User: The target is the baseplate assembly protein from Salinisphaera.

Target sequence: MDKHTGRAIDGIDHIQQSIGDILTTRIGTRVERRAYGSDLPRLIDDPVDQRFRVEAYAAVAGAIRRWEPRVTAERVQLIAVNADGPVFELDIVRNADGLRARIRV

Starting binder: NPLDGLSPEQKRVVREVLEEMYEPINRMFLRGQLSPETMREMGALFKRRLREKFAEKGVPVSDAVIERIKNIFVRGLKDAIRKNFPGENVDQ

Modelled complex:
């Protein structure tokens, strides 16, 4: 169910919303699930350099593997860094049926 | 700064080679190929590309400097893996 409109959503929209939440949630901030989230929010607070990209890719890949088991990510690409933070483009495969999708988070 | 002591041209070569490494690094993370052997292979690839790019650009560099830069790179990969894939063992 799309949280803004109440319309039924396909599984990809829900997965995109879930990945966005995982990546923007600082680890340790969910009271009943303190490991939930990613290291990405901490990395955004640090000065950007060459190590940022490696650490960001590891944070994205690690968090998706841990917290979004419905998909396998095949590609993660940093496509922009704007005022609201980095934007990643993902190629994902839904594990249940092999459906491929490209999403931005 | 791990690149302190390098000339501006040497730093540029290193940055260019690092840019080449993001694709194989990202593939390593996504496929979960996170072992000591994979760390050695990634280090070897990085060192080979450094040597090739320095030679291509005609920029002098010692083998000791290349080895130091490779060790810093591998240490960074291991640190990122330890933090973001806590069940993996990349040491040894």
């Amino acid at each position: 169910m799309d949280k803004h409109t109440g319309r039924a959503i396909d599984g990809i929209d829900h997965i995109q919303q879930s990945i966005g939440d995982i990546l923007t949630t600082r680890i340790g901030t969910r009271v009943e699930r303190r490991a939930y989230g990613s290291d990405l929010p901490r990395l955004i607070d640090d000065p950007v350099d060459q190590r940022f990209r490696v650490e960001a890719y590891a944070a994205v890949a690690g968090a998706i593997r841990r917290w979004e088991p419905r998909v396998t990510a095949e590609r993660v690409q940093l496509i922009a860094v704007n005022a609201d933070g980095p934007v990643f483009e993902l190629d994902i495969v839904r594990n249940a049926d092999g459906l491929r999708a490209r999403i931005r988070v | 700064n791990p690149l302190d002591g390098l000339s501006p041209e040497q730093k540029r070569v290193v940055r260019e080679v690092l840019e080449e490494m993001y694709e194989p690094i990202n593939r390593m993370f996504l496929r979960g190929q996170l072992s000591p052997e994979t760390m050695r292979e990634m280090g070897a690839l990085f060192k080979r590309r450094l040597r090739e790019k320095f030679a291509e650009k005609g920029v002098p560099v010692s083998d000791a400097v290349i080895e130091r830069i490779k060790n810093i790179f591998v240490r960074g990969l291991k640190d990122a893996i330890r933090k973001n894939f806590p069940g993996e063992n990349v040491d040894q």

Expert: Every structure and binding outcome here is a computed prediction, not a measurement.

User: Quick check on the binder mutant with glutamate in place of Leu77 and valine in place of Asn84: gain, loss or wash?

Expert: A large predicted loss, with no reliable bound structure. Asn84 originally rests against target Ala58 and Ala59, while Leu77 only grazes target Val54. Either swap could be responsible.

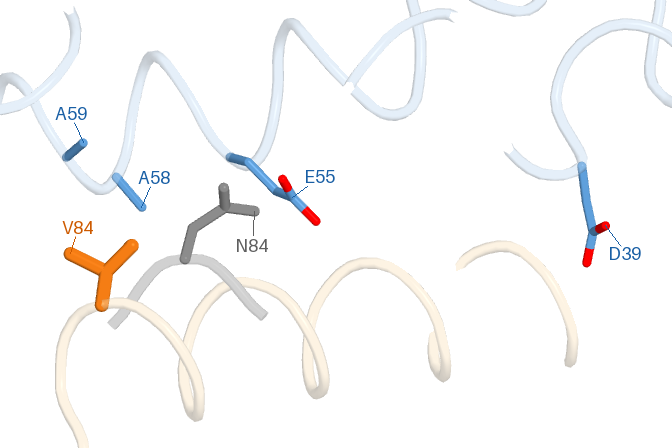
Valine in place of Asn84 near target Ala58 and Ala59, with the old side chain gray, the new orange and target residues blue. Throughout, dashed lines are the polar contacts of just the one model drawn; the text goes by what most predictions agree on, which may be fewer bonds.

User: True or false: isoleucine in place of Asn26 would cost some binding.

Expert: False; predicted binding is retained. Isoleucine gives up a hydrogen bond to the target's Val76 backbone but still packs against Val76 and Tyr57, which may suffice. The starting binder remains the current lead.

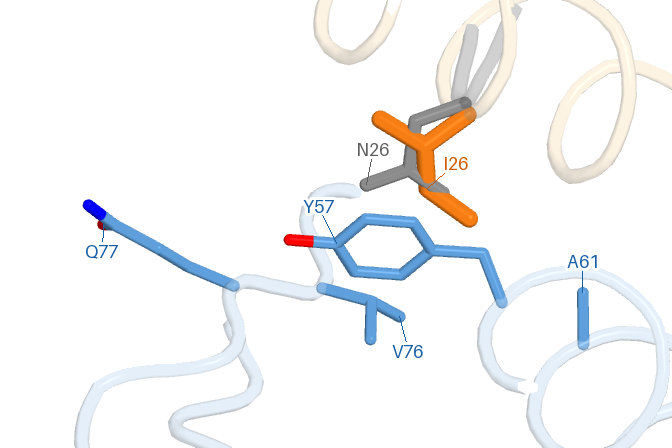
Isoleucine in place of Asn26, beside target Tyr57 and Val76.

User: Tell me if glycine in place of Asn26, with leucine in place of Phe29, compromises binding.

Expert: Yes, predicted binding is compromised. Glycine hardly reaches target Tyr57 and Val76, and leucine loses phenylalanine's contact with target Val54. Binder Glu88 also loses its salt bridge to target Arg65.

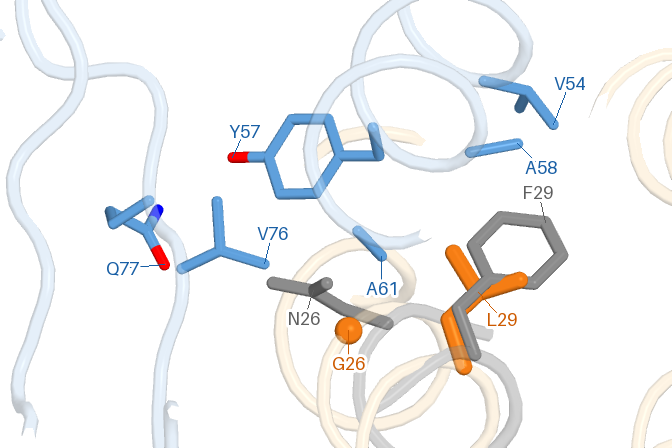
Glycine in place of Asn26 and leucine in place of Phe29, near target Val54, Tyr57 and Val76.

User: Would leucine in place of Ile25, plus glutamine in place of Lys83, bind better or worse than the current lead?

Expert: Worse, as modelled. Leucine keeps the contact with target Val54, but neutral glutamine cannot keep lysine's salt bridge to target Asp39. That may explain it, though neither swap is tested alone.

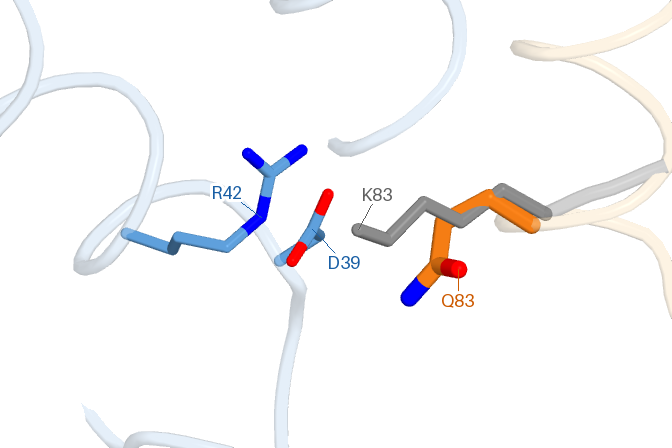
Glutamine in place of Lys83, near target Asp39 and Arg42.

User: Is binding diminished with tyrosine in place of Phe29 and serine in place of Asn84?

Expert: No, predicted binding is enhanced. Tyrosine still packs against target Tyr57 and Ala58 and adds a hydrogen bond to the Val54 backbone; serine adds one to the Ala59 backbone. Together these may outweigh the lost contacts of binder Ile25 with Val54 and Lys83 with Asp39. This mutant becomes the current lead.

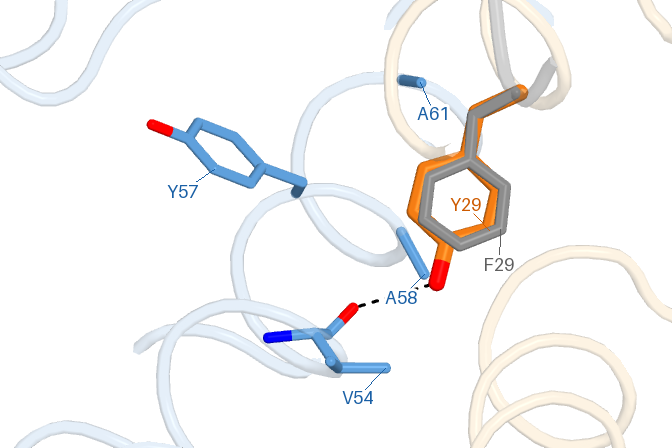
Tyrosine in place of Phe29, near target Val54, Tyr57 and Ala58.

User: Does methionine in place of Ser84 cost us anything?

Expert: Yes, a great deal of predicted binding, and no dependable pose emerges. Serine sits against target Ala58 and bonds to the Ala59 backbone; methionine lacks its hydroxyl and is probably too long.

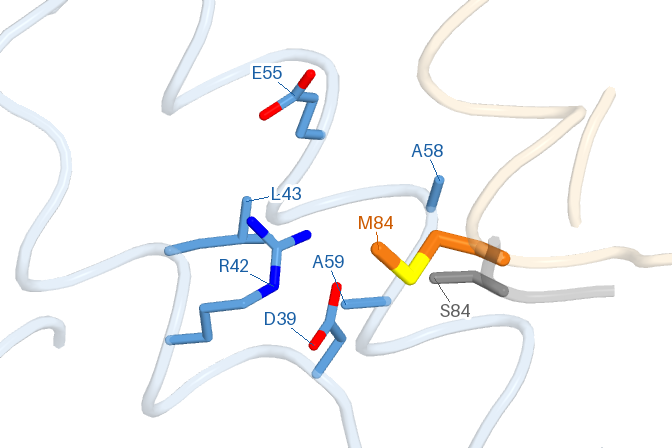
Methionine in place of Ser84, near target Ala58 and Ala59.

User: Glutamate in place of Ile25 and isoleucine in place of Leu34: gain, loss or wash?

Expert: A large predicted loss. Both positions are marginal to the interface before and after, yet binder Tyr29 loses its hydrogen bond, Tyr22 leaves target Val54, and Asn26 leaves target Tyr57. The pair may unsettle the binder's first helix.

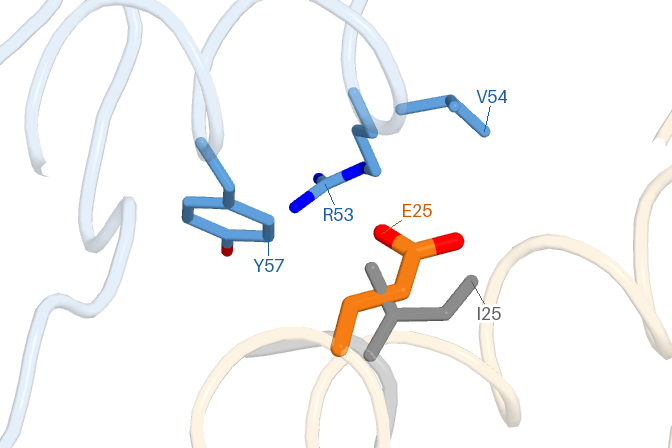
Glutamate in place of Ile25, near target Val54 and Tyr57.

User: True or false: tryptophan in place of Tyr29, with methionine in place of Ala80, would cost some binding.

Expert: True; predicted binding falls sharply, leaving no credible complex. Tyr29 and Ala80 both lie against the target helix bearing Val54, so either larger side chain might crowd it.

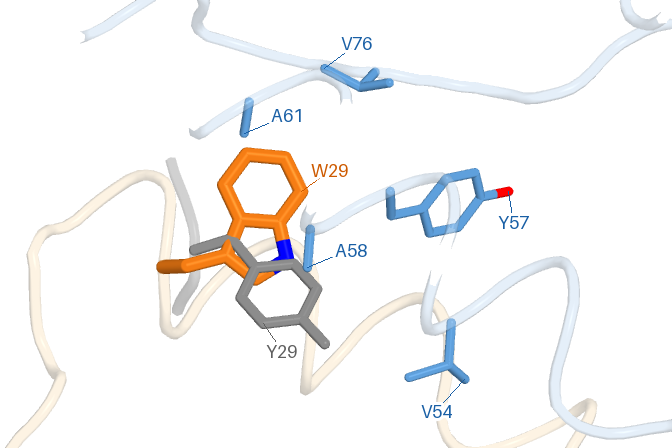
Tryptophan in place of Tyr29, near target Val54, Tyr57 and Ala58.

User: Tell me if glycine in place of Asn26, on its own, compromises binding.

Expert: Yes, severely, in the prediction. The packing on target Tyr57 and the hydrogen bond to target Val76 both go. Since isoleucine managed without that bond, the likelier causes are lost packing or glycine's tendency to loosen a helix.

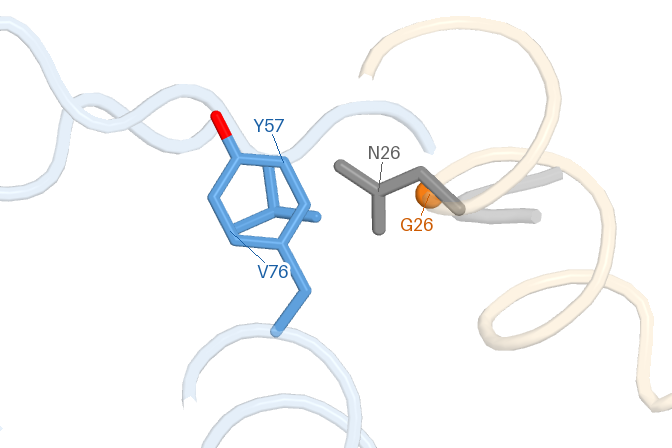
Glycine in place of Asn26, beside target Tyr57 and Val76.

User: Would alanine in place of Leu18, plus methionine in place of Glu88, bind better or worse than the current lead?

Expert: Neither; predicted binding is about the same. Alanine still touches target Gln50. Methionine drops the salt bridge to target Arg65, suggesting that link is dispensable. Neither swap is kept.

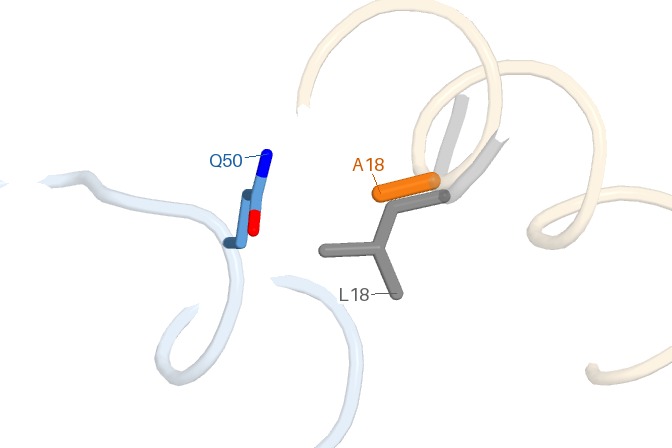
Alanine in place of Leu18, beside target Gln50.

User: Is binding diminished with leucine in place of Phe85?

Expert: Yes, predicted binding is greatly diminished, with no trustworthy pose. From a binder loop, Phe85 covers target Ala58, Ala61, Gly62 and Arg65. Those alanines and glycine leave a shallow surface that probably suits a flat ring better than branched leucine.

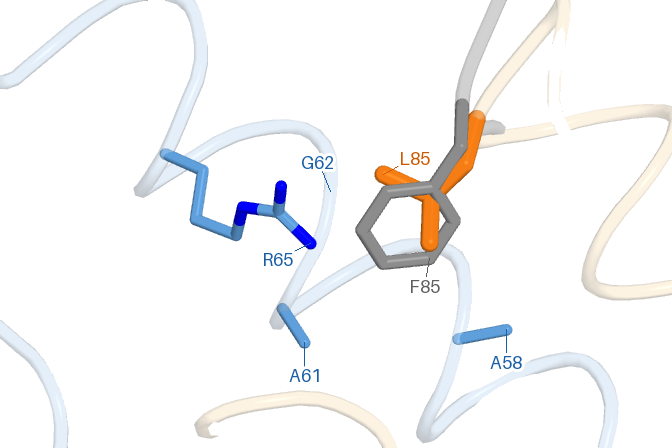
Leucine in place of Phe85, near target Ala58, Ala61, Gly62 and Arg65.

User: Does tyrosine in place of Asn26 cost us anything?

Expert: Yes, the predicted loss is large, and the binder finds no settled placement. The space by target Tyr57 and Val76 accepts asparagine or isoleucine but seems too tight for a ring.

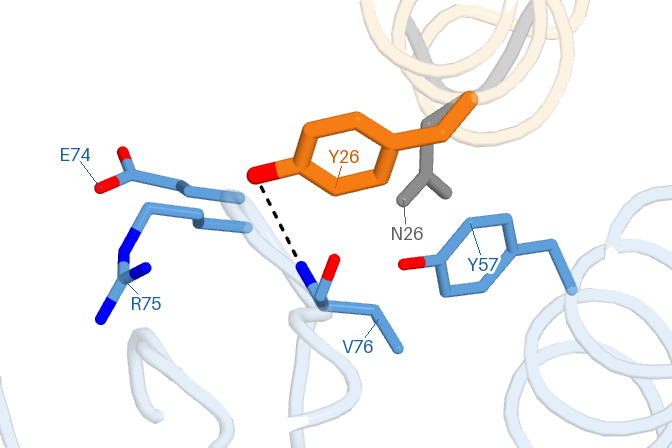
Tyrosine in place of Asn26, near target Tyr57 and Val76.

User: Tryptophan in place of the binder's Gly76: gain, loss or wash?

Expert: A predicted gain. Glycine, in the third helix, makes no lasting contact, whereas tryptophan reaches target Gln50, Arg51 and Val54. Covering that surface likely more than repays binder Tyr22's lost contact with Val54. This mutant is now the current lead.

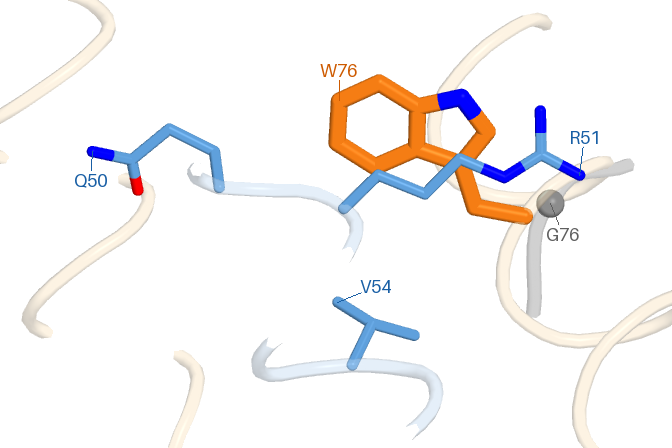
Tryptophan in place of Gly76, near target Gln50, Arg51 and Val54.

User: True or false: phenylalanine in place of Tyr22 would cost some binding.

Expert: False; predicted binding holds. Removing the hydroxyl ends the hydrogen bonding to target Gln50, but the ring stays on Arg53 and Tyr57 and packs against Gln50 and Val54, perhaps compensating. Tyr22 stays.

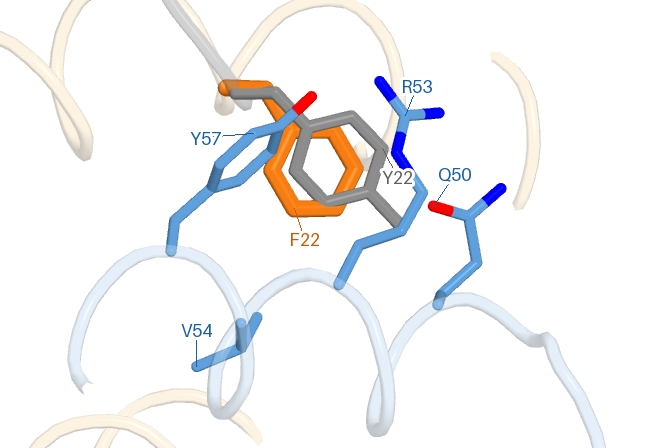
Phenylalanine in place of Tyr22, among target Gln50, Arg53, Val54 and Tyr57.

User: Tell me if tryptophan in place of Tyr22 compromises binding.

Expert: Yes, modelled binding weakens. Tryptophan lies against target Arg53, Val54 and Tyr57 but neither bonds to nor packs against Gln50. Both smaller rings engage Gln50, which may be the difference.

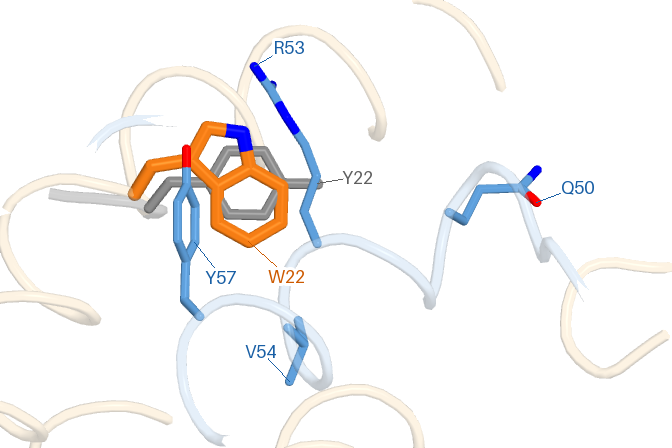
Tryptophan in place of Tyr22, among target Gln50, Arg53, Val54 and Tyr57.

User: Would tryptophan in place of Leu18 bind better or worse than the current lead?

Expert: Better, by prediction. Both residues touch target Gln50, but the broad ring may cover more of it. Binder Lys83 also gains a salt bridge to target Glu55, while Trp76 leaves target Val54, so the cause is uncertain. This becomes the current lead.

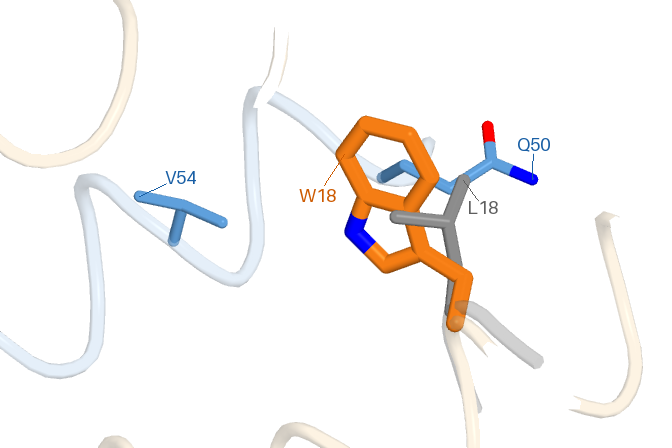
Tryptophan in place of Leu18, near target Gln50 and Val54.

User: With Trp18 present, is binding diminished by phenylalanine in place of Tyr22?

Expert: Yes, predicted binding is diminished. Phenylalanine again trades hydrogen bonding to target Gln50 for packing on Gln50 and Val54. The contacts don't explain why that trade now costs something, but a neutral swap need not stay neutral once a neighbor changes.

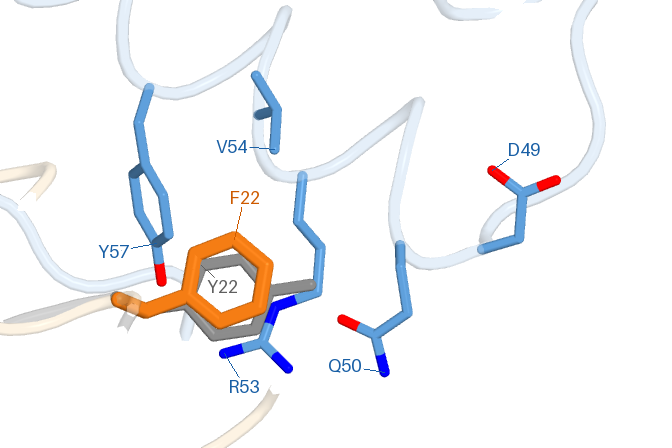
Phenylalanine in place of Tyr22, near target Gln50, Arg53, Val54 and Tyr57.

User: Does leucine in place of Arg15 cost us anything?

Expert: No cost; predicted binding holds. Arginine only brushes target Gln50, and leucine packs against it without evident benefit. The current lead stands.

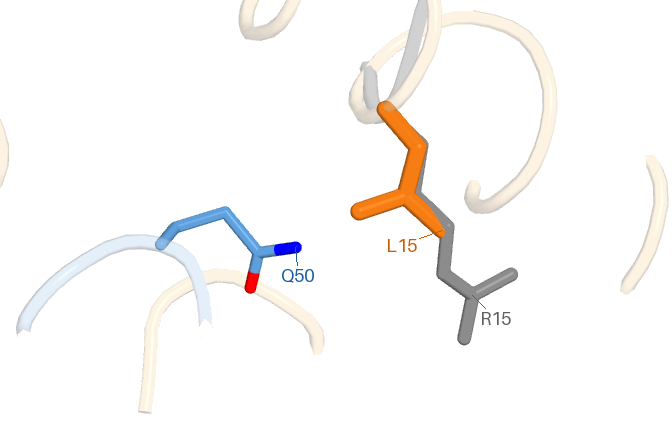
Leucine in place of Arg15, beside target Gln50.

User: Arginine in place of Lys83: gain, loss or wash?

Expert: A predicted wash. Arginine loses the salt bridge to target Glu55 but touches Asp39 and moves away from positively charged Arg51, while staying against Arg42. These changes may cancel, and Lys83 stays.

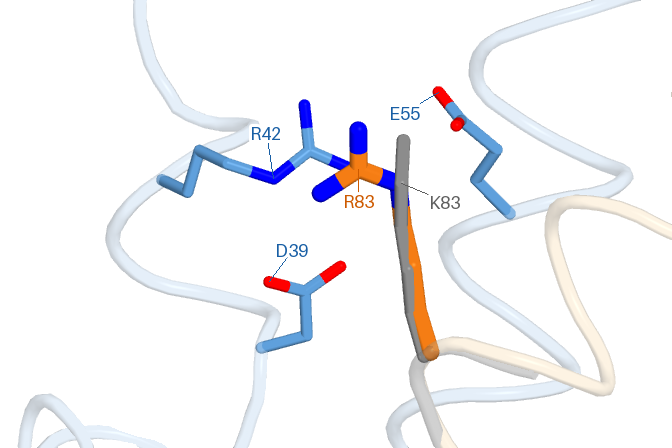
Arginine in place of Lys83, near target Asp39, Arg42 and Glu55.

User: Which design comes out best, and what does this target want?

Expert: The best carries Trp18, Tyr29, Trp76 and Ser84, and is predicted to bind far better than the start.

Its sequence: NPLDGLSPEQKRVVREVWEEMYEPINRMYLRGQLSPETMREMGALFKRRLREKFAEKGVPVSDAVIERIKNIFVRWLKDAIRKSFPGENVDQ

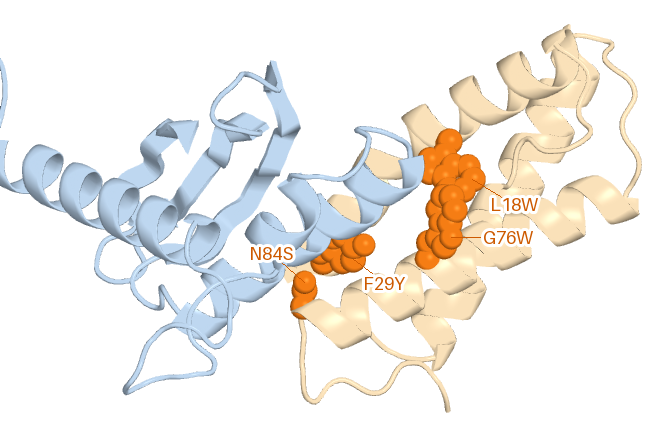
The final complex, with the target pale blue, the binder pale orange and changed side chains as orange spheres.

The predictions favor aromatic side chains along the target helix from Gln50 to Arg65: binder Trp18 and Trp76 around Gln50, Tyr22 bonding to Gln50's backbone, Tyr29 over Tyr57 and Ala58, and Phe85 across the shallow patch at Gly62. They favor a medium-sized residue at binder position 26 and a small polar one at 84, though Ser84 and Tyr29 share their credit.

Binder Leu30 packs against target residues 73 to 76, and Glu19 and Asp79 pair with target Arg53 and Arg51, but none of these is varied. Binder position 15 tolerates leucine, 83 takes either lysine or arginine, and Glu88 appears replaceable.

The predictions disfavor glycine or tyrosine at binder position 26, methionine at 84, leucine at 85, and tryptophan at 22 or, alongside Trp18, phenylalanine there. Enlarging 29 and 80 together also fares poorly. Added bulk seems to pay where open target surface lies within reach, and to hurt where the fit is already close.